Scientist: The target is the FAD assembly factor SdhE from Oceanospirillales: MGIEEEVKRLQWQSRRGMWELDLMLVPFVRDCFQGLDKEDRQRYEQLLECEDQDLFVWLMQRDLPEEPEYRVILEKIIAYAEHGDLSNFKSL

The starting antibody Fv, numbered sequentially along its heavy (HC) and light (LC) chains, is: VH: EVQLLESGGGLVRPGGSLRLSCAASEFTFDDDDMVWVRQAPGKGLEWVSAISAKLGTTYYADSVKSRFTISRDNSKNTLYLQMNSLRAEDTAVYYCARVSKEYGYGFYLWGRGTLVTVSS VL: QSVLTQPPSVSAAPGQKVAVSCSGSSSNIGFFSVSWYQQLPGTAPKLLIYDNNQRPSGIPDRFSGSKSGTSATLGITGLQTGDEADYYCGTWADNSIITVFGGGTRLTVL

Predicted structure:
């Protein structure tokens, strides 16, 4: 069972039905997820279990999660969404 | 156990063509993505091309785009690299390798390599 | 030129330890999983480390990997003459499936 099926499942879970979330999450899982290390892949899966309202305020940068693990993966998602490449990613 | 064996290398003039093959000894060949990596004499490793297991999506390094074509025939457990319009800088040992999620998309099984020499 | 920078060579005596560095950027090592490959003289490369610090079955625990920021390090302890090889780091380049390799480090065991 290849990662293509896992990525398709995660793409489904990443599609929340809100325009703002879908524009950030779906491209990230499509383009970046396979290249992440194991810890970041797990962080992304855990992040998807959060409610859409929480995801919205975090991804729109209106608030920060208390959980450090969410902050780690959110920084990567935001970096990809803002630039379409990773040349400006700086938090690691 | 599972082995990869490249063939089809040789001496060719600039502008010529070669087709490389990579034969697998196992019928699980169609479960893994496959890549070609080359190494010029005395130089380091250079990723050349990849093909995905399920959809057959192909990817190429800029240095070989439009000149090389990767393909696979899962019924024969064989990966191919068609190389056209060869240049002196394509001279290298060409390796095939297998890639899977279980190894963090590392290249976990390599063939022995086949030498391609492009020279007048 | 390689996107990932490795020292051209390192050396140490049998039984000692070395570290091989791999310097990249936030868009490669800082973002994606790092692998390490060993290439013994006259042979194909072999996967040594994946997912930054994991060993495939059959790789002894005297080989280790770590990552900090935009740099990765391969550690080798208890050096043996059979460890003389070229060592390459590899990771994804940006948001593509393309793997980039470091320029390689020649380990000499003196």
């Amino acid at each position: 069972m290849g990662i293509e099926e896992e990525v398709k499942r995660l793409q489904w879970q990443s599609r929340r039905g809100m325009w703002e979330l879908d524009l950030m999450l779906v491209p990230f899982v499509r383009d970046c997820f396979q290249g992440l290390d194991k810890e970041d892949r797990q962080r992304y899966e855990q992040l998807l279990e959060c409610e859409d309202q929480d995801l919205f305020v975090w991804l729109m940068q209106r608030d920060l999660p208390e959980e450090p693990e969410y902050r780690v993966i959110l920084e990567k998602i935001i970096a990809y969404a803002e630039h379409g490449d990773l040349s400006n990613f700086k938090s690691l | 156990e599972v082995q990869l064996l490249e063939s089809g290398g040789g001496l060719v003039r600039p502008g010529g063509s070669l087709r490389l093959s990579c034969a697998a000894s196992e019928f699980t060949f169609d479960d893994d993505d496959m890549v070609w990596v080359r190494q010029a004499p005395g130089k380091g490793l250079e990723w050349v091309s990849a093909i995905s297991a399920k959809l057959g999506t192909t990817y190429y390094a800029d240095s070989v785009k439009s000149r090389f074509t990767i393909s696979r025939d899962n019924s024969k457990n064989t990966l191919y690299l068609q190389m056209n319009s060869l240049r002196a800088e394509d001279t290298a040992v060409y390796y095939c390798a297998r890639v899977s999620k279980e190894y963090g998309y590392g290249f976990y099984l390599w063939g022995r390599g086949t030498l391609v020499t492009v020279s007048s | 030129q390689s996107v990932l920078t490795q020292p051209p060579s390192v050396s140490a005596a049998p039984g000692q330890k070395v570290a091989v560095s791999c310097s990249g950027s936030s868009s490669n090592i800082g973002f994606f999983s790092v692998s390490w490959y060993q290439q013994l003289p006259g042979t194909a490369p072999k996967l040594l480390i994946y997912d930054n610090n994991q060993r495939p079955s059959g790789i002894p625990d005297r080989f280790s990997g770590s990552k900090s920021g935009t740099s990765a390090t391969l550690g080798i302890t208890g050096l043996q003459t059979g460890d003389e090889a070229d060592y390459y780091c590899g990771t994804w380049a940006d948001n593509s499936i393309i793997t980039v390799f470091g320029g390689g480090t020649r380990l000499t065991v003196l």

Colleague: All structures and binding changes here are computed predictions, unconfirmed by measurement.

Scientist: Can the first trial, HC K54F with LC G30A, be regarded as beneficial for binding?

Colleague: No, it is predicted to be inconsequential. HC Lys54, in CDR-H2, rests against the target's Glu4 and makes a backbone hydrogen bond to it; phenylalanine lies against Glu5 instead. LC position 30 only grazes the target's Lys76 either way. Neither replacement is kept.

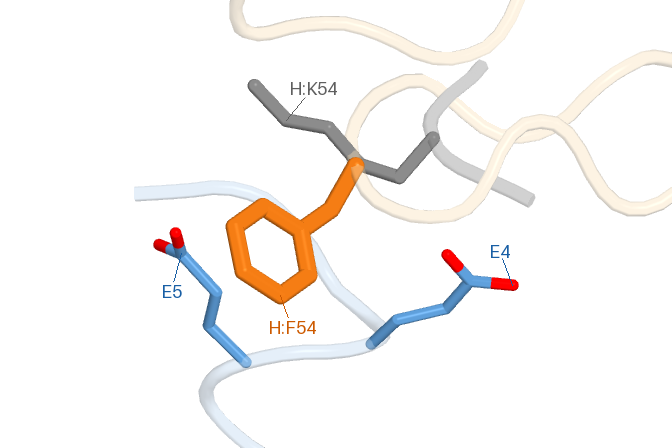
HC K54F beside the target's Glu4 and Glu5, with the old side chain gray, the new one orange and target residues blue. Dashes in these pictures mark polar contacts in a single prediction; the discussion ignores those that don't recur across predictions.

Scientist: Does LC D51K bind less well than the best design so far?

Colleague: Yes, far less well, by prediction. LC Asp51, in CDR-L2, forms a salt bridge with the target's Arg41, while the lysine variant has no reliable pose. Putting a positive charge opposite that arginine plausibly turns attraction into repulsion.

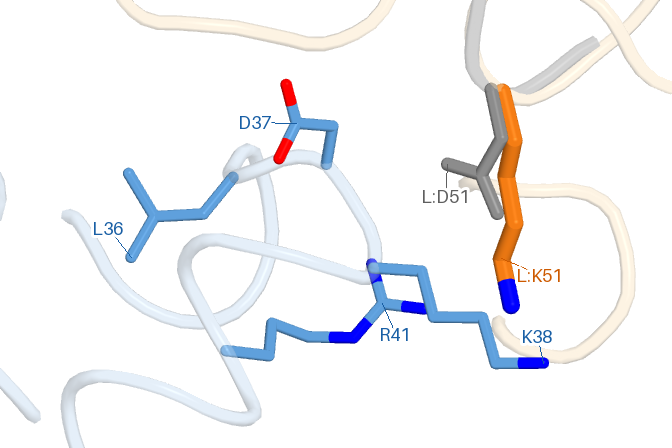
LC D51K laid onto the earlier pose, near the target's Asp37, Lys38 and Arg41.

Scientist: Where does LC S27L land relative to the best design so far?

Colleague: On par in the predictions. Neither serine nor leucine at this CDR-L1 position keeps contact with the target, so the added hydrophobic surface apparently goes unused. Serine stays.

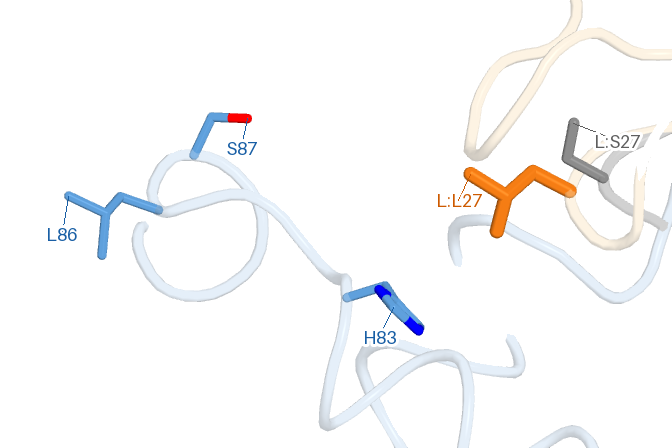
LC S27L with the target's His83, Leu86 and Ser87.

Scientist: Is pairing LC S27K with LC S33Y beneficial?

Colleague: No, it is predicted to be detrimental. LC Ser27 has no lasting contact, but LC Ser33 lies against the target's Asp37 and bonds to Gly35, backbone to backbone. A bulky tyrosine might obstruct that close approach, though the variant's placement is uncertain and the two replacements cannot be separated.

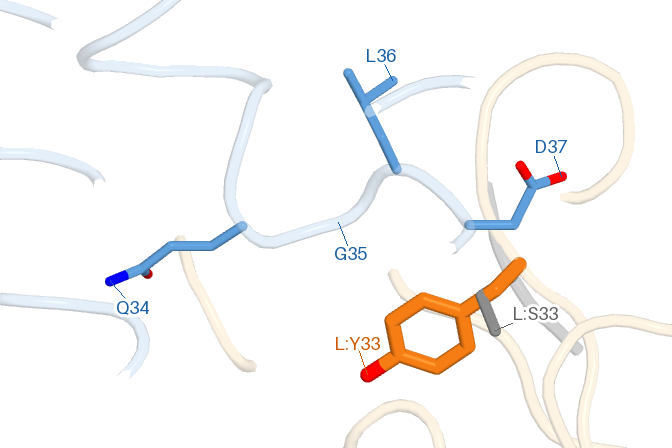
LC S33Y beside the target's Gln34, Gly35, Leu36 and Asp37.

Scientist: Does LC S33G with LC N95D bind less well than the best design so far?

Colleague: Yes, predicted binding is much weaker. Glycine removes the side chain resting on the target's Asp37, and aspartate adds a charge in CDR-L3, where LC Asn95 has no stable contact. The model cannot place this variant with confidence, and either change could be responsible.

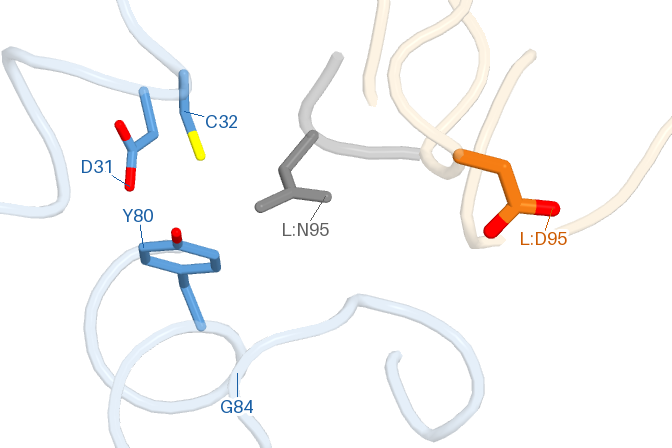
LC N95D laid onto the earlier pose, near the target's Asp31, Cys32, Tyr80 and Gly84.

Scientist: Where does LC F31Y with LC S33E land?

Colleague: Far below the best design so far, in the model. LC Phe31 nestles among the target's Phe28, Cys32, Leu36 and Lys76, and tyrosine adds a hydroxyl to that ring. Glutamate at LC 33 would bring a negative charge beside the target's Asp37. Repulsion is plausible, but with two replacements and no dependable pose, the cause stays open.

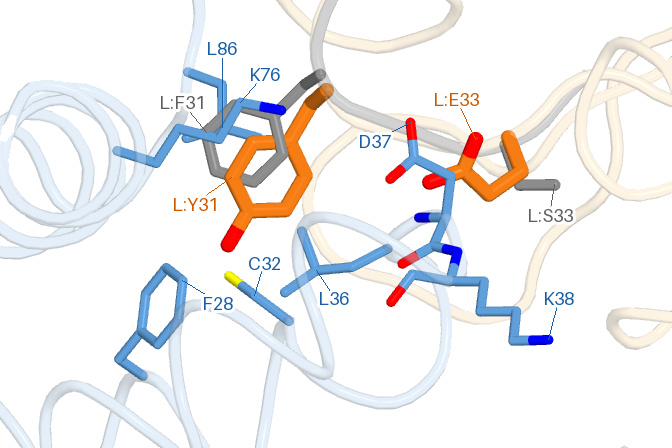
LC F31Y and LC S33E laid onto the earlier pose, with the target's Phe28, Cys32, Leu36, Asp37 and Lys76.

Scientist: Can HC K101Y be regarded as beneficial?

Colleague: Yes, it is predicted to help. HC Lys101, in CDR-H3, forms a salt bridge with the target's Glu6. Tyrosine keeps a hydrogen bond to Glu6 and also lies against Ile3 and Arg41. Its broad ring and polar tip seem to suit this mixed surface, even though LC Asp51 loses its salt bridge to Arg41. This becomes the best design so far.

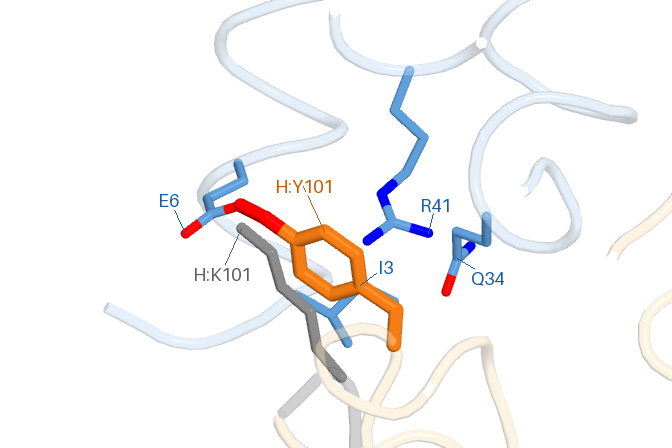
HC K101Y among the target's Ile3, Glu6, Gln34 and Arg41.

Scientist: Does adding HC A53S make it bind less well?

Colleague: No, it is expected to bind about as well. Alanine and serine both just brush the target's Glu4. The pose shifts, with HC Tyr101 reaching the target's Gln34 and HC Lys54 losing its backbone hydrogen bond to Glu4. These changes may offset each other, and alanine stays.

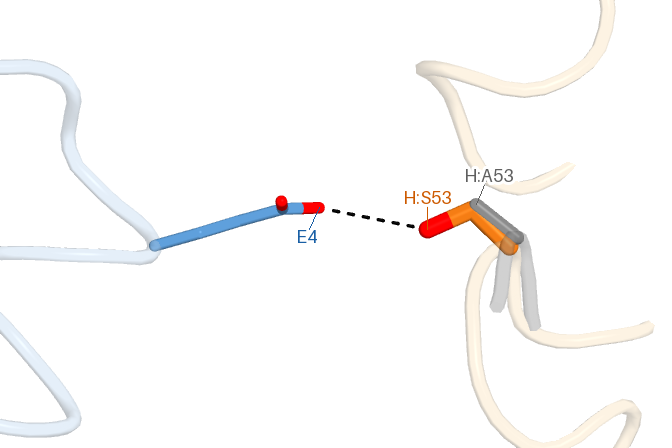
HC A53S near the target's Glu4, with the old binder laid onto the new pose.

Scientist: And where does HC A53N land?

Colleague: On par with the best design so far, computationally. Asparagine also only skims the target's Glu4, and HC Lys54 again loses its backbone bond. A polar group seems to offer little at this edge, so it is not kept.

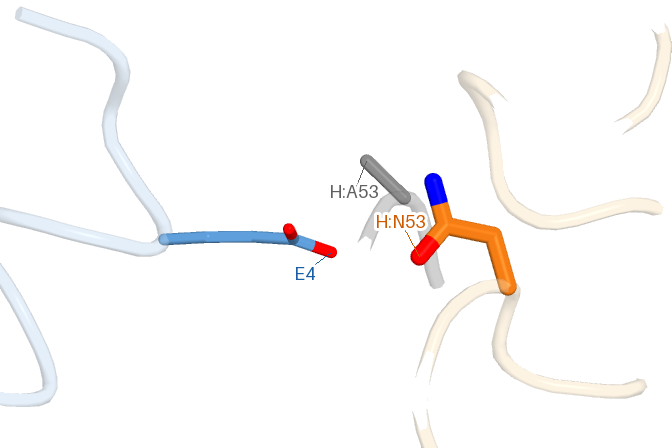
HC A53N near the target's Glu4.

Scientist: Is HC E102F beneficial for engaging the target?

Colleague: No, it makes little predicted difference. Although it adjoins HC Tyr101, this position has no sustained target contact as glutamate or phenylalanine. The replacement is dropped.

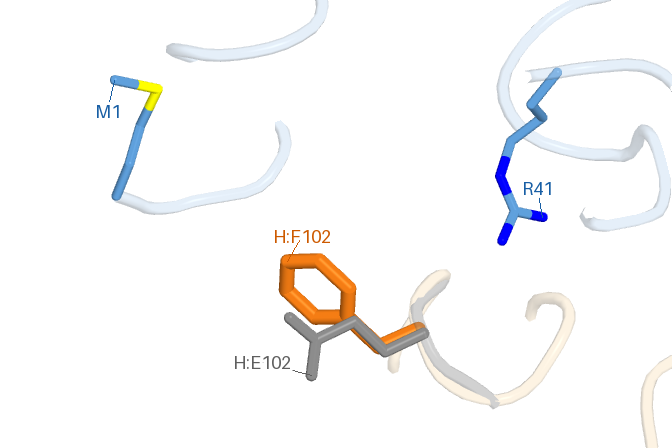
HC E102F with the target's Met1 and Arg41.

Scientist: Does HC E102D bind less well than the best design so far?

Colleague: No, about as well in the model. The shorter acid finds no steady partner either, suggesting that neither charge nor size matters much here. Glutamate remains.

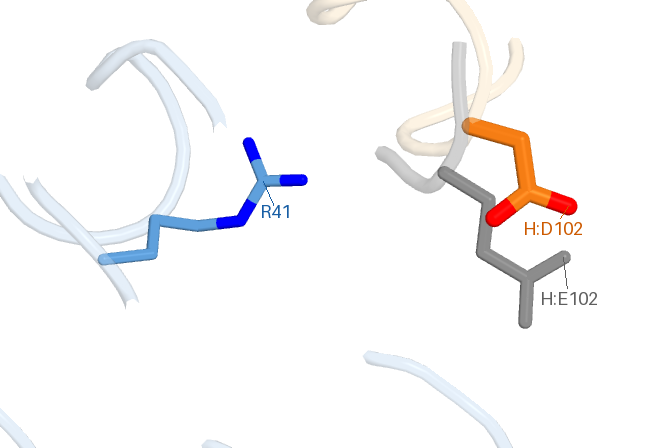
HC E102D with the target's Arg41.

Scientist: Where does LC S33G land without LC N95D?

Colleague: Far below the best design so far, by prediction. Serine's backbone bond to the target's Gly35 and its contact with Asp37 both disappear, and the antibody sits differently. Glycine could make the same backbone bond, so perhaps its flexibility or missing side chain unsettles the loop. This replacement alone might account for the earlier pair's decline.

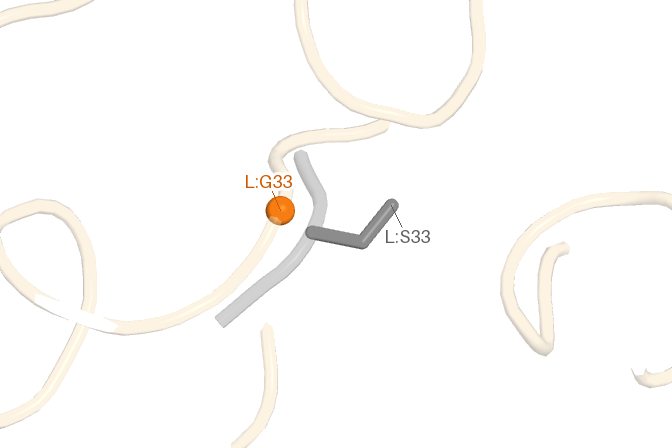
LC S33G, with the old binder laid onto the new pose and no target residue close enough to be drawn.

Scientist: Can LC F31R be regarded as beneficial?

Colleague: No, it is predicted to be strongly detrimental. In the best design so far, LC Phe31 touches the target's Phe28, Cys32, Leu36, Lys76, Leu86 and Phe89, with a backbone hydrogen bond to Lys76. Arginine yields no trustworthy pose, probably because a flexible, positive side chain fits poorly in a largely hydrophobic patch bordered by lysine.

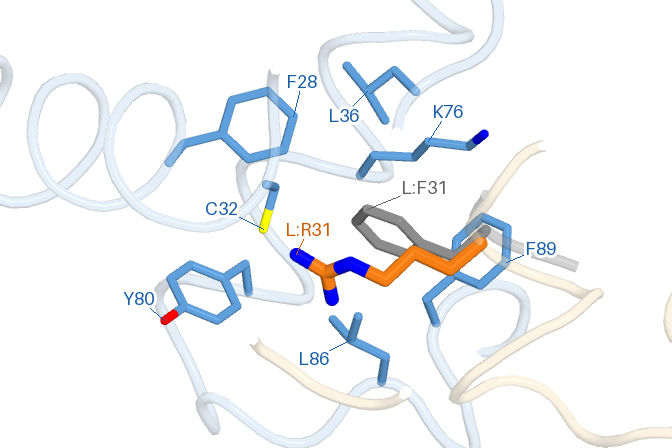
LC F31R laid onto the earlier pose, among the target's Phe28, Cys32, Leu36, Lys76, Leu86 and Phe89.

Scientist: Does LC D51Q bind less well than the best design so far?

Colleague: Yes, less well, as modelled. LC Asp51 now rests against the target's Asp37; glutamine does too, and adds a hydrogen bond to the backbone of Lys38. Elsewhere, HC Tyr101 gains contact with Gln34 and LC Lys67 a salt bridge to Asp37. However, HC Lys54 loses its backbone bond to Glu4, and LC Asn95 loses the hydrogen bond it now makes to Tyr80. These mixed changes don't clearly explain the decline, though negative charge near the target's Lys38 and Arg41 may matter.

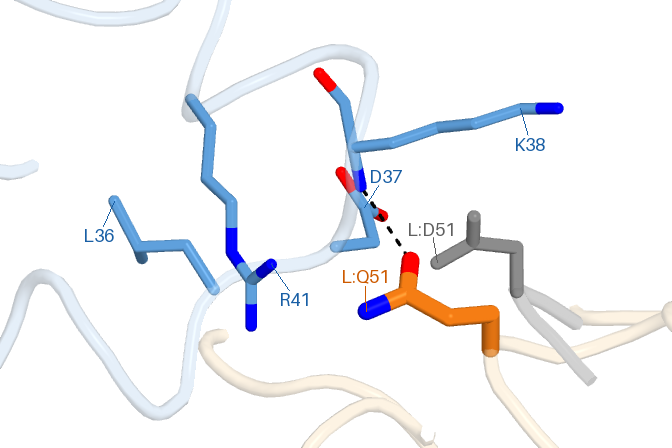
LC D51Q beside the target's Asp37, Lys38 and Arg41.

Scientist: Where does HC S52F land?

Colleague: Below the best design so far in predicted binding. HC Ser52 hydrogen-bonds to the target's Glu4, whereas phenylalanine can only lean against it. LC Asp51 picks up contact with the target's Lys38, but that apparently does not make up for denying Glu4 a polar partner.

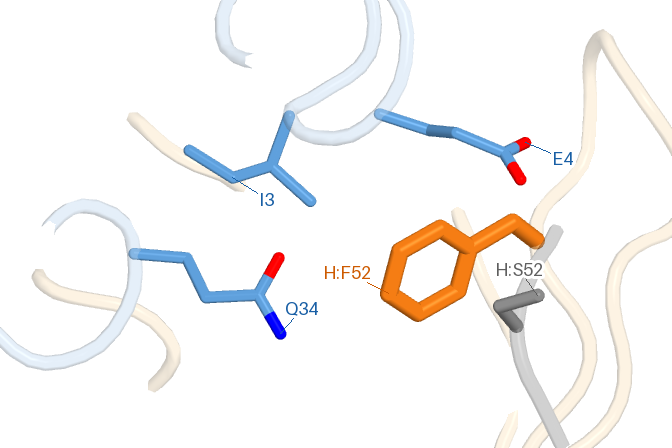
HC S52F near the target's Ile3, Glu4 and Gln34.

Scientist: Is HC Y101R beneficial?

Colleague: No, the prediction is that it is detrimental. Arginine forms a salt bridge with the target's Glu6, and LC Asp51 regains its bridge to Arg41. But tyrosine's packing on Ile3 and Arg41 is gone, and the new positive charge sits close to Arg41. Together with the lysine result, this suggests that covering the surface matters more here than pairing charges.

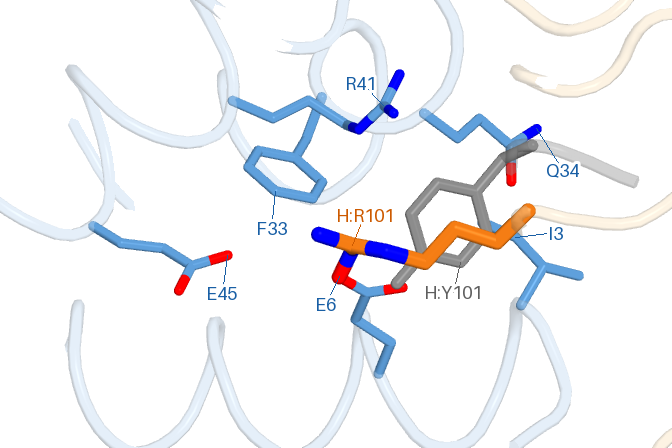
HC Y101R among the target's Ile3, Glu6, Gln34 and Arg41.

Scientist: Does LC F32P bind less well than the best design so far?

Colleague: Yes, its computed binding is far weaker. LC Phe32 covers the target's Cys32, Gly35 and Leu86. With proline the antibody adopts another pose, in which this residue meets the target's Pro27 and Tyr80 and makes a backbone hydrogen bond to Arg30. Losing the aromatic ring and constraining the backbone may both disrupt the fit of CDR-L1.

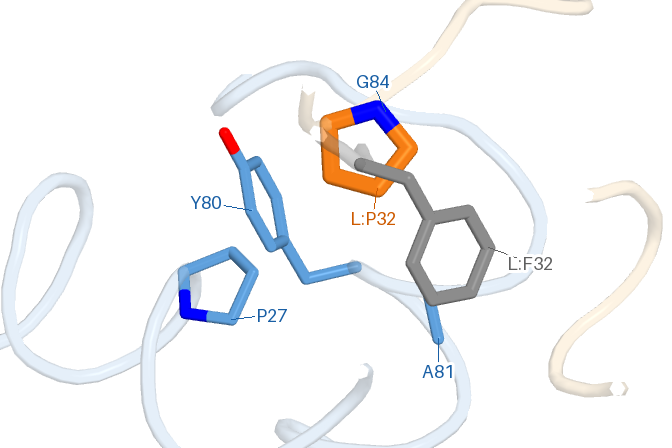
LC F32P near the target's Pro27 and Tyr80, with the old binder laid onto the new pose.

Scientist: Where does LC F31Y with LC N95Y land?

Colleague: Far above the best design so far in the predictions, and both replacements are kept. LC Tyr31 retains phenylalanine's contacts with the target's Phe28, Cys32, Leu36 and Lys76, though not Leu86 or Phe89. It keeps its backbone bond to Lys76 and adds a hydrogen bond to that residue's backbone. LC Asn95 touches and hydrogen-bonds to the target's Tyr80; tyrosine gives up the bond but lies against both Tyr80 and His83. The new bond and the wider aromatic contact could each contribute, so neither replacement gets sole credit. Since tyrosine fits at LC 31 here, LC S33E becomes the likelier culprit in the earlier pairing.

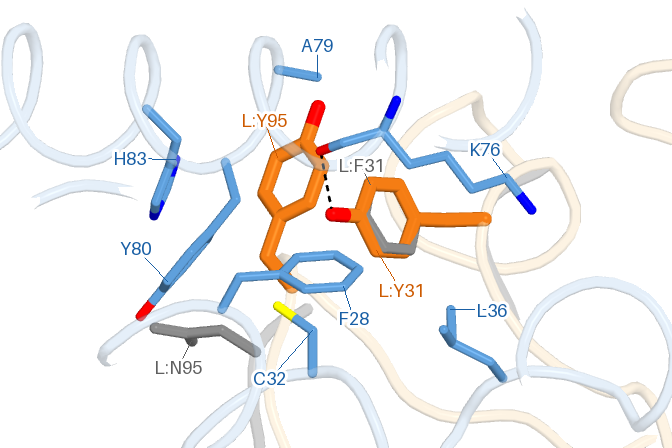
LC F31Y and LC N95Y with the target's Phe28, Cys32, Leu36, Lys76, Tyr80 and His83.

Scientist: Which design is best overall?

Colleague: The one carrying HC K101Y, LC F31Y and LC N95Y. It has a confidently modelled interface and is predicted to bind far better than the start: VH: EVQLLESGGGLVRPGGSLRLSCAASEFTFDDDDMVWVRQAPGKGLEWVSAISAKLGTTYYADSVKSRFTISRDNSKNTLYLQMNSLRAEDTAVYYCARVSYEYGYGFYLWGRGTLVTVSS VL: QSVLTQPPSVSAAPGQKVAVSCSGSSSNIGYFSVSWYQQLPGTAPKLLIYDNNQRPSGIPDRFSGSKSGTSATLGITGLQTGDEADYYCGTWADYSIITVFGGGTRLTVL

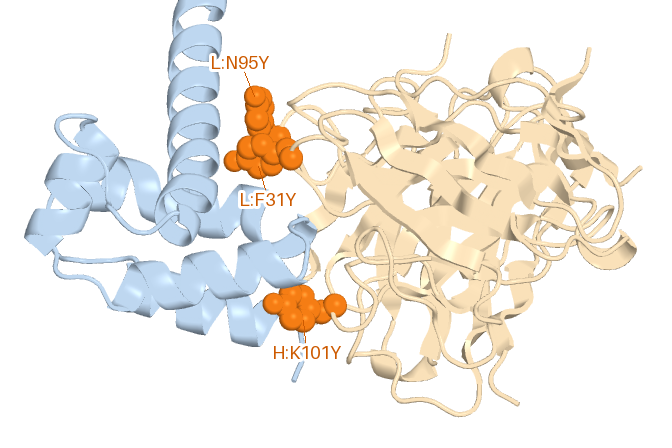
The final complex, with the target pale blue, the binder pale orange and side chains that differ from the start as orange spheres.

Scientist: So what does this target want from a binder?

Colleague: The predictions favor aromatic rings around a closely fitted CDR-L1. LC Tyr31 occupies the patch formed by the target's Phe28, Cys32, Leu36 and Lys76, while LC Phe32 and LC Trp92 cover Cys32 and Gly35. Tyrosine is also favored at HC 101, against the target's Ile3, and, together with LC Tyr31, at LC 95, against Tyr80 and His83.

They also favor small polar partners: serine at LC 33, bonding through its backbone to the target's Gly35, aspartate at LC 51 opposite Arg41, and serine over phenylalanine at HC 52 near Glu4. LC Asn52, never varied, hydrogen-bonds to the target's Asp37.

They disfavor arginine at LC 31, proline at LC 32, glycine at LC 33, lysine or glutamine at LC 51, and positive charge at HC 101. Large side chains at LC 33 are suspect, though seen only in paired replacements. The peripheral positions LC 27, HC 53 and HC 102 offer little predicted gain with the single replacements tried.